The target is a UPF0058 family protein from Halobium.

Target sequence: MNKTELLHLHGLLVTVADDLRDEGVLTVADLEPYFELEVTPVALQASRSDHERAVQTLAAAISERIAAFASDGRDQPEQAVG

Starting antibody Fv, numbered sequentially along each chain: VH: QVQLQESGPGLVKPSETLSLTCTVSGGSVSSADDAWGWIRQPPGKGLEWIGSIYYSGRTKYNPSLKSRVTISVDTSKNQFSLKMNSMTAADTAVYYCARGNSPMDRILSRKGMGGVDYWGQGTLVTVSS VL: QSALTQPPSVSGAPGQRVAISCTGSSANILGFTDVHWYQQLPRTAPKLLIYGNSKRPSGVPDRFSGSQSGTSASLVITGLQPEDEADYFCQSNDLNELAVVFGTGTKVTVL

Computed backbone of the complex, before any changes:
């Protein structure tokens, strides 16, 4: 994935994380490994590898929470079909 | 109601270290949603963020001050503190402790501090020989 | 250190409308960060007035409103009242410097 594609994915994952946090699926504590990083989606001068680490860190935090929700917190299954 | 109160000396000599403490009541410094920070205002001038600390112990500092600032938290006393080395006359200001509320703001604000919903009353620190 | 640019002062008569601009760069005011506004009455601590670009905390009158477009934000006070005479600061985050930045401040005078 080139740097431009990583920048777009980095920004998208931040937006997804914001939405999941607003819905209570994700907490700010889940994102602590991402907050430790010194890079944001607008840091155009940061390296490709910095954005790749940010993307991987965000994706891992999101995936871990979704997996934990699906396997252990199965109290309220799929309620409505839209 | 969350209340914040600064304590520490009002007078510091040049080259010495400022040490301030903020006591929190009506809330917890261990809250994962909040950032706890220090902001200063030189007399008649604007606001300058000094730095923030989160429940995890993670700190973020203003890059222009980072080399001489340390912020720490004492969860047993429900307090957080500021140490600023090598004080000069330019550091004379009112110092505020503050709470940033993460649910009120976007997640990227946690690479700094979110919107500040509670301010201490402020304490004037004068640096003079 | 960067600051958000505000006019040094604005004034209006009681009942009038005043607007305060807050101008930054793409790193300060973008879709990933919000603008907050503070009112500082003389010799007091700042108080949160507007958060998240346009939201009012409980107890703030609806004559205070905020908006954001591009790299600029605006605070508008309608129905200006004598108690609105204060300093007003915007605040955002610089996502390149990883820092909180405040505006230069605007003194509102009620004539």
């Amino acid at each position: 994935m080139n740097k431009t594609e990583l920048l777009h994915l980095h920004g998208l994952l931040v937006t997804v994380a914001d939405d999941l946090r607003d819905e209570g699926v994700l907490t700010v504590a889940d994102l602590e490994p991402y907050f430790e990083l010194e890079v944001t989606p607008v840091a155009l001068q940061a390296s490709r590898s910095d954005h790749e680490r940010a993307v991987q860190t965000l994706a891992a935090a999101i995936s871990e929470r979704i997996a934990a929700f699906a396997s252990d917190g199965r109290d309220q299954p799929e309620q409505a079909v839209g | 109601q969350v209340q914040l109160q600064e304590s520490g000396p009002g007078l510091v000599k040049p080259s010495e270290t400022l040490s301030l403490t903020c006591t929190v009541s009506g809330g917890s410094v261990s809250s994962a949603d909040d950032a706890w920070g220090w902001i200063r205002q030189p007399p008649g001038k604007g606001l300058e963020w000094i730095g923030s600390i989160y429940y995890s112990g993670r700190t973020k500092y203003n890059p222009s001050l980072k080399s001489r600032v340390t912020i720490s938290v004492d969860t047993s006393k429900n307090q957080f503190s500021l140490k600023m080395n090598s004080m000069t006359a330019a550091d004379t200001a009112v110092y505020y402790c503050a709470r940033g509320n993460s649910p009120m703001d976007r997640i990227l604000s946690r690479k700094g501090m979110g919107g500040v919903d509670y301010w201490g009353q402020g304490t004037l620190v004068t640096v003079s020989s | 250190q960067s600051a958000l640019t505000q006019p040094p002062s604005v004034s209006g008569a009681p009942g009038q409308r005043v607007a305060i601009s807050c101008t930054g760069s793409s790193a300060n005011i973008l879709g990933f960060t919000d603008v907050h506004w503070y009112q500082q009455l003389p010799r007091t601590a700042p108080k949160l007035l507007i958060y998240g670009n346009s939201k009012r905390p409980s107890g703030v009158p609806d004559r205070f409103s905020g908006s954001q477009s591009g790299t600029s934000a605006s605070l508008v006070i309608t129905g200006l009242q004598p108690e609105d005479e204060a300093d007003y600061f915007c605040q955002s985050n610089d996502l390149n410097e990883l820092a909180v930045v405040f505006g230069t401040g605007t003194k509102v005078t009620v004539l």

All structures are computed, and each effect on binding reflects a prediction of the interface rather than a measurement.

The first candidate carries heavy-chain D105->G, R110->G and K111->F. D105 makes a backbone hydrogen bond to target R21, R110 rests against target V28 and F35, and K111 lies along target Y34 and T40 while hydrogen-bonding to the backbone of Y34, L37 and V39. The combination is predicted to be strongly beneficial and becomes the parent. G105 keeps the backbone bond, G110 largely withdraws, and F111 contacts target Y34, F35, E38 and T40. An aromatic ring plausibly suits this partly aromatic surface better than lysine, although no mutation is isolated.

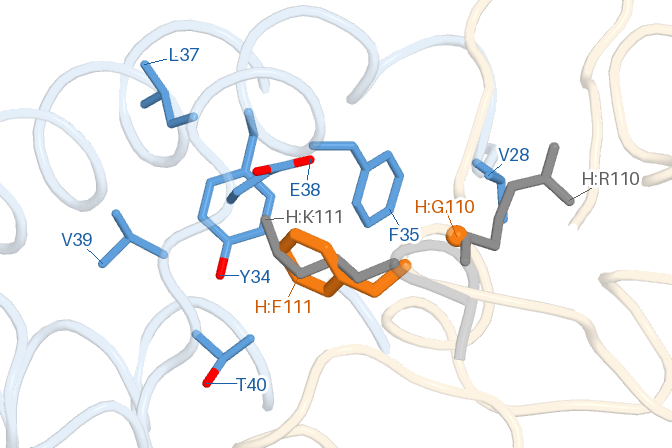
Heavy-chain K111->F and R110->G near target V28, Y34 and F35, with old side chains gray, new ones orange and target residues blue. Here and below, any dashes link polar atoms that lie close in one sampled model; a bond that most other predictions lack is treated as absent in the text.

Heavy-chain P103->H and F111->G are next combined with light-chain F32->G. P103 grazes target R21, F111 covers the Y34 patch, and F32 contacts target G11, V14, P41 and V42. This candidate scores far below the parent. H103 reaches R21, but the glycines leave both patches nearly bare, the likely cost.

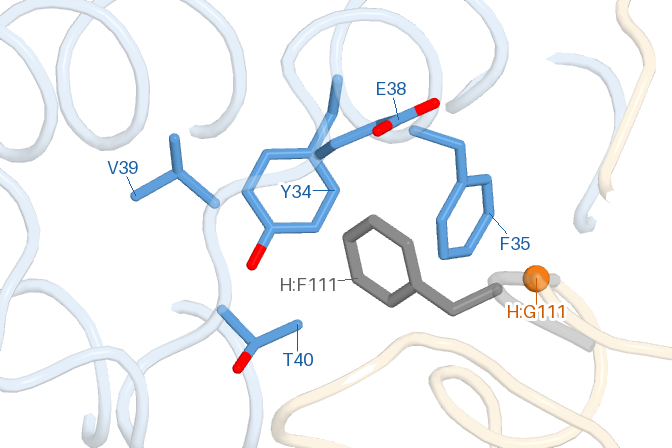
Heavy-chain F111->G beside target Y34, F35, E38 and T40.

Heavy-chain A32->S and P103->R alter residues that only skim the target, at A29 and at R21 and V81, respectively. The pair comes out ahead in the prediction and is carried into the new parent. S32 remains marginal, R103 sits near the like-charged R21, and heavy-chain Y55 regains contact with A29. These contacts do not clearly explain the gain.

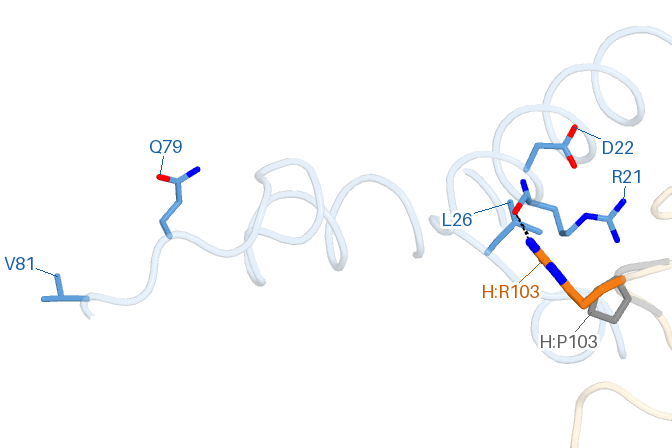
Heavy-chain P103->R near target R21, D22 and L26.

The next candidate has heavy-chain K60->L, I107->Y and F111->L. K60 forms a salt bridge with target E38, I107 nestles among target D18, R21, V28 and L31, and F111 spans the Y34 patch. The set is predicted to be very harmful. Y107 adds target A17 and F35 while losing V28, L60 cannot pair with E38, and L111 retains only F35. The lost charge pair and reduced coverage may both contribute.

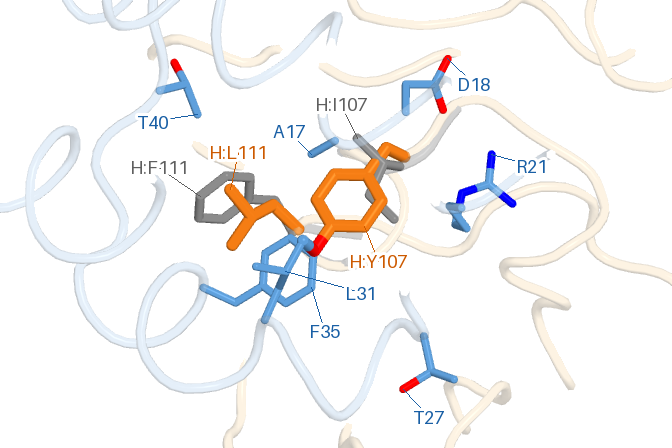
Heavy-chain I107->Y and F111->L with target D18, R21, L31 and F35.

Heavy-chain R103->Y and L108->Y accompany light-chain F32->N. R103 neighbors target R21, L108 contacts target V14, Y34 and P41, and F32 shares V14 and P41. The candidate falls far behind in the prediction. Y103 lies against R21, Y108 loses Y34, and N32 touches only target V42. Polar groups may fit poorly on the nonpolar surface around V14 and P41.

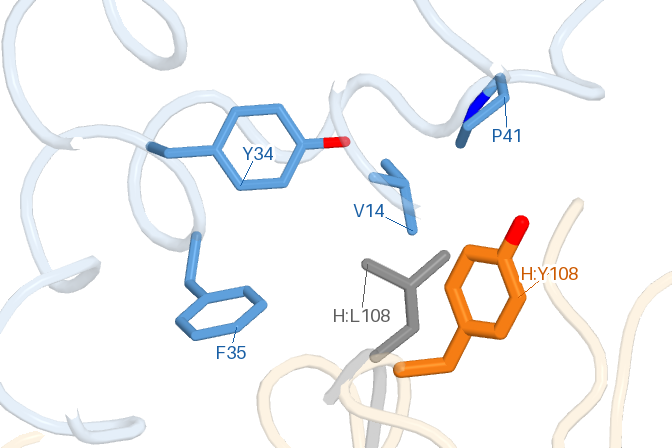
Heavy-chain L108->Y among target V14, Y34, F35 and P41.

Heavy-chain R106->T and G110->R are tested with light-chain F32->D. R106 is salt-bridged to target D18, G110 skirts target V28 and F35, and F32 covers the P41 patch. The result scores below the parent. T106 touches D18 without the charge pair, R110 recovers its original contacts, and D32 disengages. Aspartate is probably a poor match for that nonpolar patch.

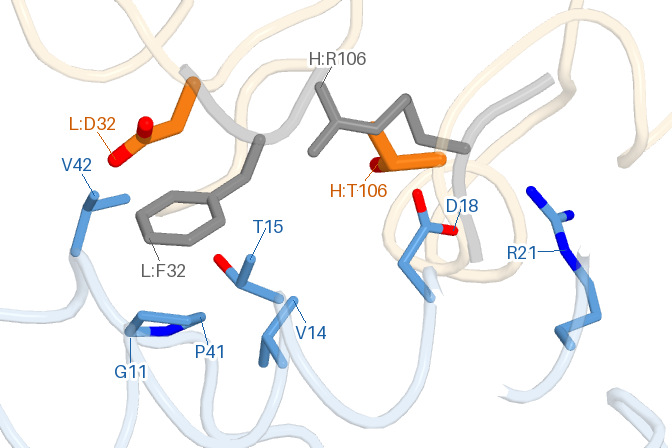
Light-chain F32->D and heavy-chain R106->T near target V14, D18 and P41.

Heavy-chain F111->M and light-chain L98->D replace residues that both touch target E38, with F111 also on Y34, F35 and T40. The prediction is strongly deleterious. M111 keeps only F35 and T40, and D98 brings a negative charge next to E38, suggesting repulsion on top of lost packing.

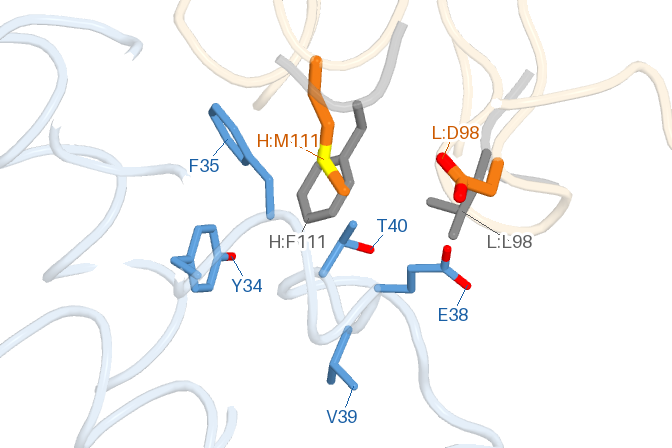
Heavy-chain F111->M and light-chain L98->D around target F35, E38 and T40.

In heavy-chain S32->T and S102->G, the former serine grazes target A29, while the latter touches target V28 and makes a backbone hydrogen bond to R21. The pair is predicted to be neutral, and the parent stays. T32 settles against A29, and G102 loses V28 but keeps the bond, so its side chain appears dispensable.

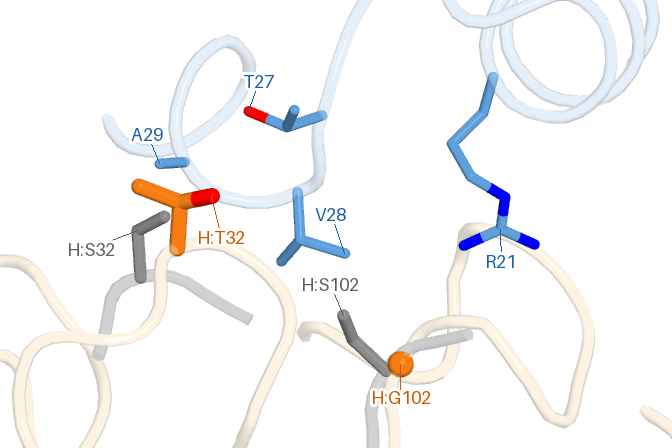
Heavy-chain S102->G and S32->T near target R21, V28 and A29.

Light-chain F32->G returns, now with light-chain L95->R. F32 lies over target P41 and V42, and L95 both rests on target T40 and bonds to it through the backbone. This candidate scores far below the parent. G32 makes no lasting contact, and R95 gives up T40 for V42, so the grip on this target loop presumably loosens.

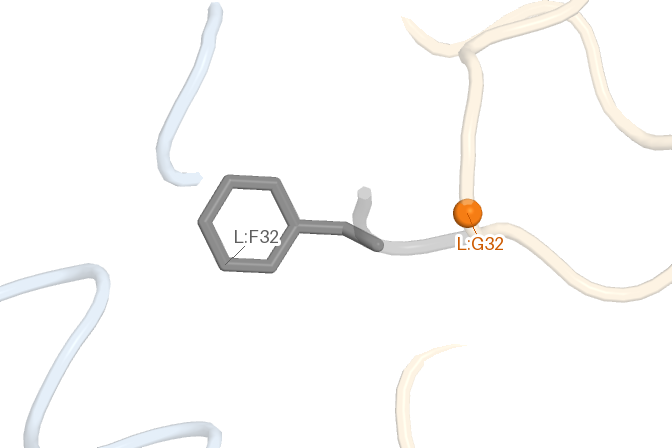
Light-chain F32->G, with the old binder laid onto the new pose and no target residue close enough to draw.

Heavy-chain R106->S changes the salt-bridge partner of target D18, while light-chain L30->G changes a residue that has no stable contact in the parent. Together they are predicted to be harmless, though not adopted. S106 only brushes target D18 and R21, and G30 stays clear. The salt bridge seems optional, making its loss an unlikely explanation for the earlier threonine result.

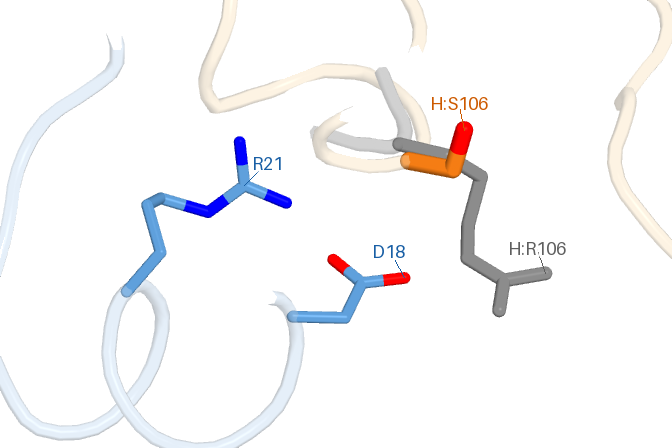
Heavy-chain R106->S beside target D18 and R21.

Heavy-chain Y55->M is paired with light-chain F32->I. Y55 contacts target A29 and E32 and hydrogen-bonds to the A29 backbone, while F32 occupies the P41 patch. The candidate scores level with the parent, which is retained. M55 disengages, and I32 scarcely reaches target P41 and V42. The contacts do not explain this tolerance, which shows that light-chain 32 need not be aromatic.

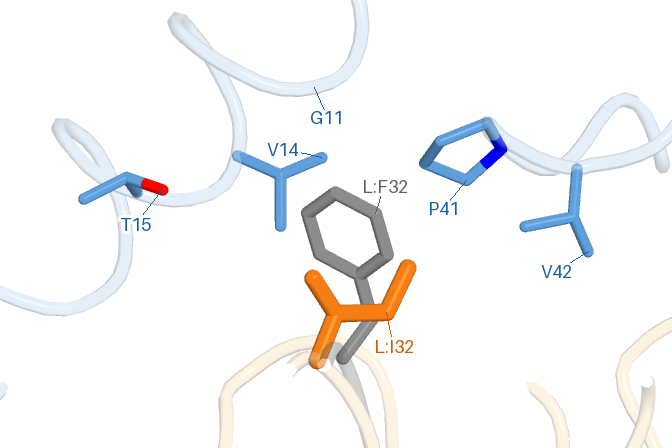
Light-chain F32->I near target G11, V14, P41 and V42.

Heavy-chain Y55->F removes the hydroxyl from the ring beside target A29, and heavy-chain G110->A adds a methyl group near target V28 and F35. The predicted effect is neutral, leaving the parent unchanged. F55 keeps A29 without the hydrogen bond, and A110 meets both V28 and F35. The bond appears expendable, and alanine seems small enough to fit.

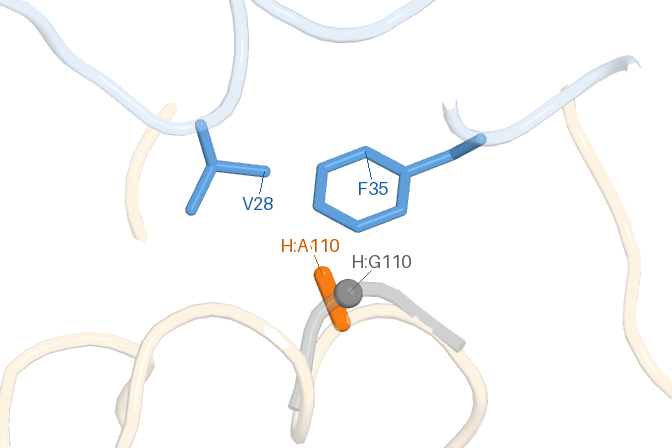
Heavy-chain G110->A beside target V28 and F35.

Another candidate joins heavy-chain Y54->Q with light-chain F32->M and L98->F. Y54 has no persistent target contact, F32 sits on the P41 patch, and L98 touches target E38. It comes out behind in the prediction. Q54 remains unengaged, M32 keeps target G11 and P41, and F98 adds target T40. Since isoleucine at light-chain 32 is tolerated with less contact, the cause is unclear.

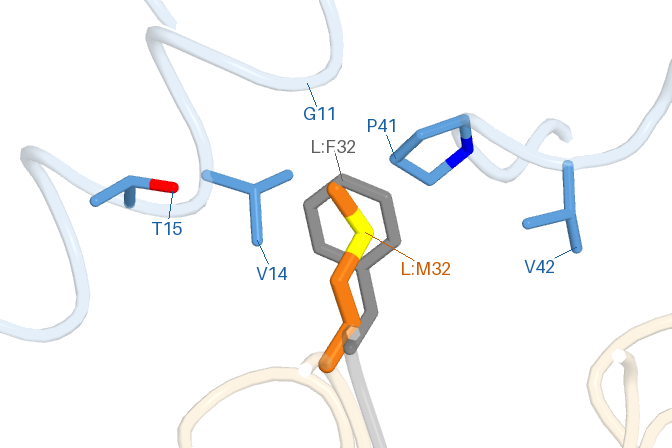
Light-chain F32->M near target G11, V14 and P41.

Heavy-chain S56->Y and L108->V affect a hydrogen bond to target E32 and packing on target V14, Y34 and P41, respectively. The candidate is predicted to match the parent and is not kept. Y56 preserves the bond and adds target A29, whereas V108 only skims V14 and F35. Either both mutations are mild or they offset each other.

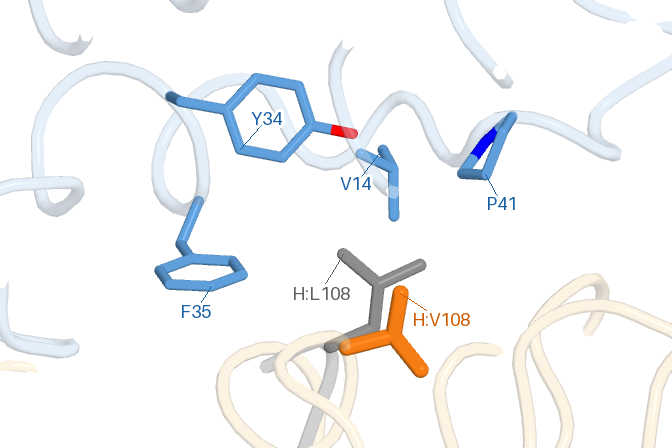
Heavy-chain L108->V among target V14, Y34, F35 and P41.

Light-chain L95->I and L98->N replace the leucines on target T40 and E38. The pair is predicted to be highly deleterious. I95 keeps the T40 contact and backbone bond and adds target V42, while N98 hardly reaches E38 or T40. Lost packing at 98 may contribute, but the modest contact changes do not account for so large a drop.

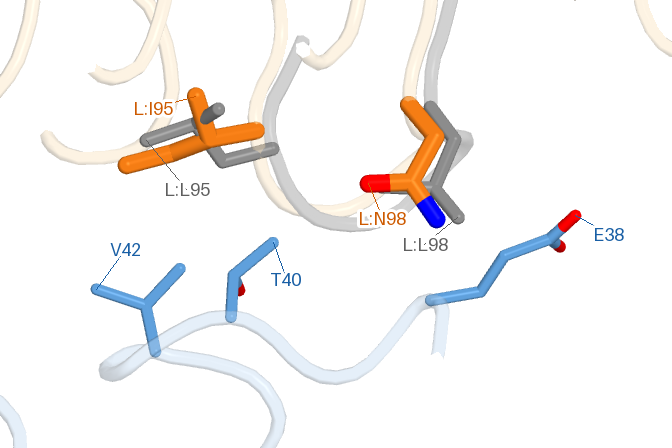
Light-chain L95->I and L98->N along target E38, T40 and V42.

Heavy-chain R58->S, G110->N and F111->V all border target F35. R58 also contacts target E36 and forms a salt bridge with E32, G110 grazes target V28, and F111 extends to Y34, E38 and T40. The candidate scores below the parent. S58 makes only a hydrogen bond to E36, N110 touches V28, and V111 keeps just F35. The shorter side chains at 58 and 111 probably leave this surface underfilled.

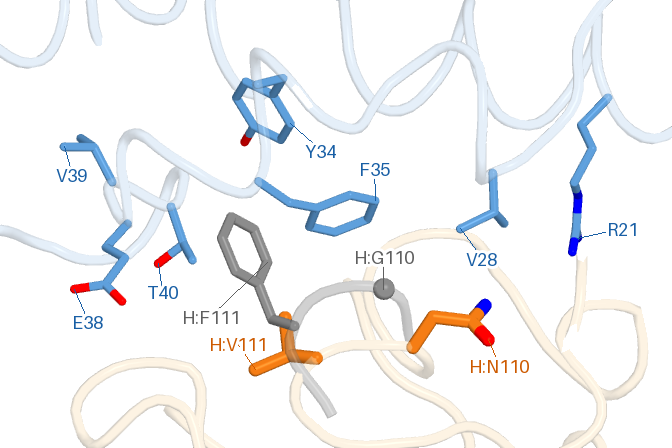
Heavy-chain F111->V and G110->N near target V28, Y34 and F35.

Heavy-chain I107->Y reappears with heavy-chain F111->I, altering the residues on target V28 and L31 and on the Y34 patch. The prediction puts this candidate far behind. Y107 leaves V28 and spreads to target V14, Y34 and F35, while I111 retains only F35. The broader reach of tyrosine apparently does not replace the ring at 111, and its bulk may itself disturb the loop.

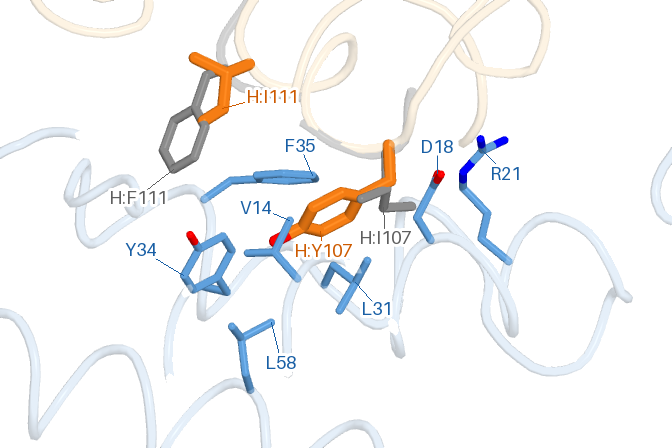
Heavy-chain I107->Y and F111->I with target D18, L31, Y34 and F35.

The best design in the predictions is the third candidate, which carries heavy-chain A32->S, P103->R, D105->G, R110->G and K111->F. It scores far above the start and has a confidently modelled interface.

Final sequence: VH: QVQLQESGPGLVKPSETLSLTCTVSGGSVSSSDDAWGWIRQPPGKGLEWIGSIYYSGRTKYNPSLKSRVTISVDTSKNQFSLKMNSMTAADTAVYYCARGNSRMGRILSGFGMGGVDYWGQGTLVTVSS VL: QSALTQPPSVSGAPGQRVAISCTGSSANILGFTDVHWYQQLPRTAPKLLIYGNSKRPSGVPDRFSGSQSGTSASLVITGLQPEDEADYFCQSNDLNELAVVFGTGTKVTVL

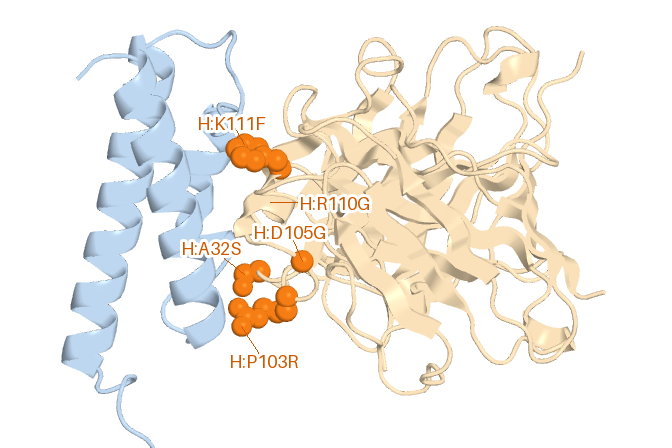
The final complex, with the target pale blue, the binder pale orange and side chains that differ from the start as orange spheres.

Against this target, the predictions favor phenylalanine at heavy-chain 111, covering target Y34, F35, E38 and T40. Every candidate that replaces it falls behind, though always with other mutations present. They also favor aliphatic residues at heavy-chain 107 and 108, facing target V28 and L31 and target V14 and P41, respectively, with glycine or alanine at heavy-chain 110. On the light chain, they prefer phenylalanine or isoleucine at 32 near target P41 and V42, and leucines at 95 and 98 along target T40 and E38.

Heavy-chain R58 and K60, which pair with target E32 and E38, seem worth keeping, as does heavy-chain R103 despite its like-charged neighbor. The side chains at heavy-chain 55, 102 and 106 appear more negotiable. The predictions argue against glycine or polar residues at light-chain 32, a negative charge beside target E38, and tyrosine at heavy-chain 107 or 108, although each is seen only in combination.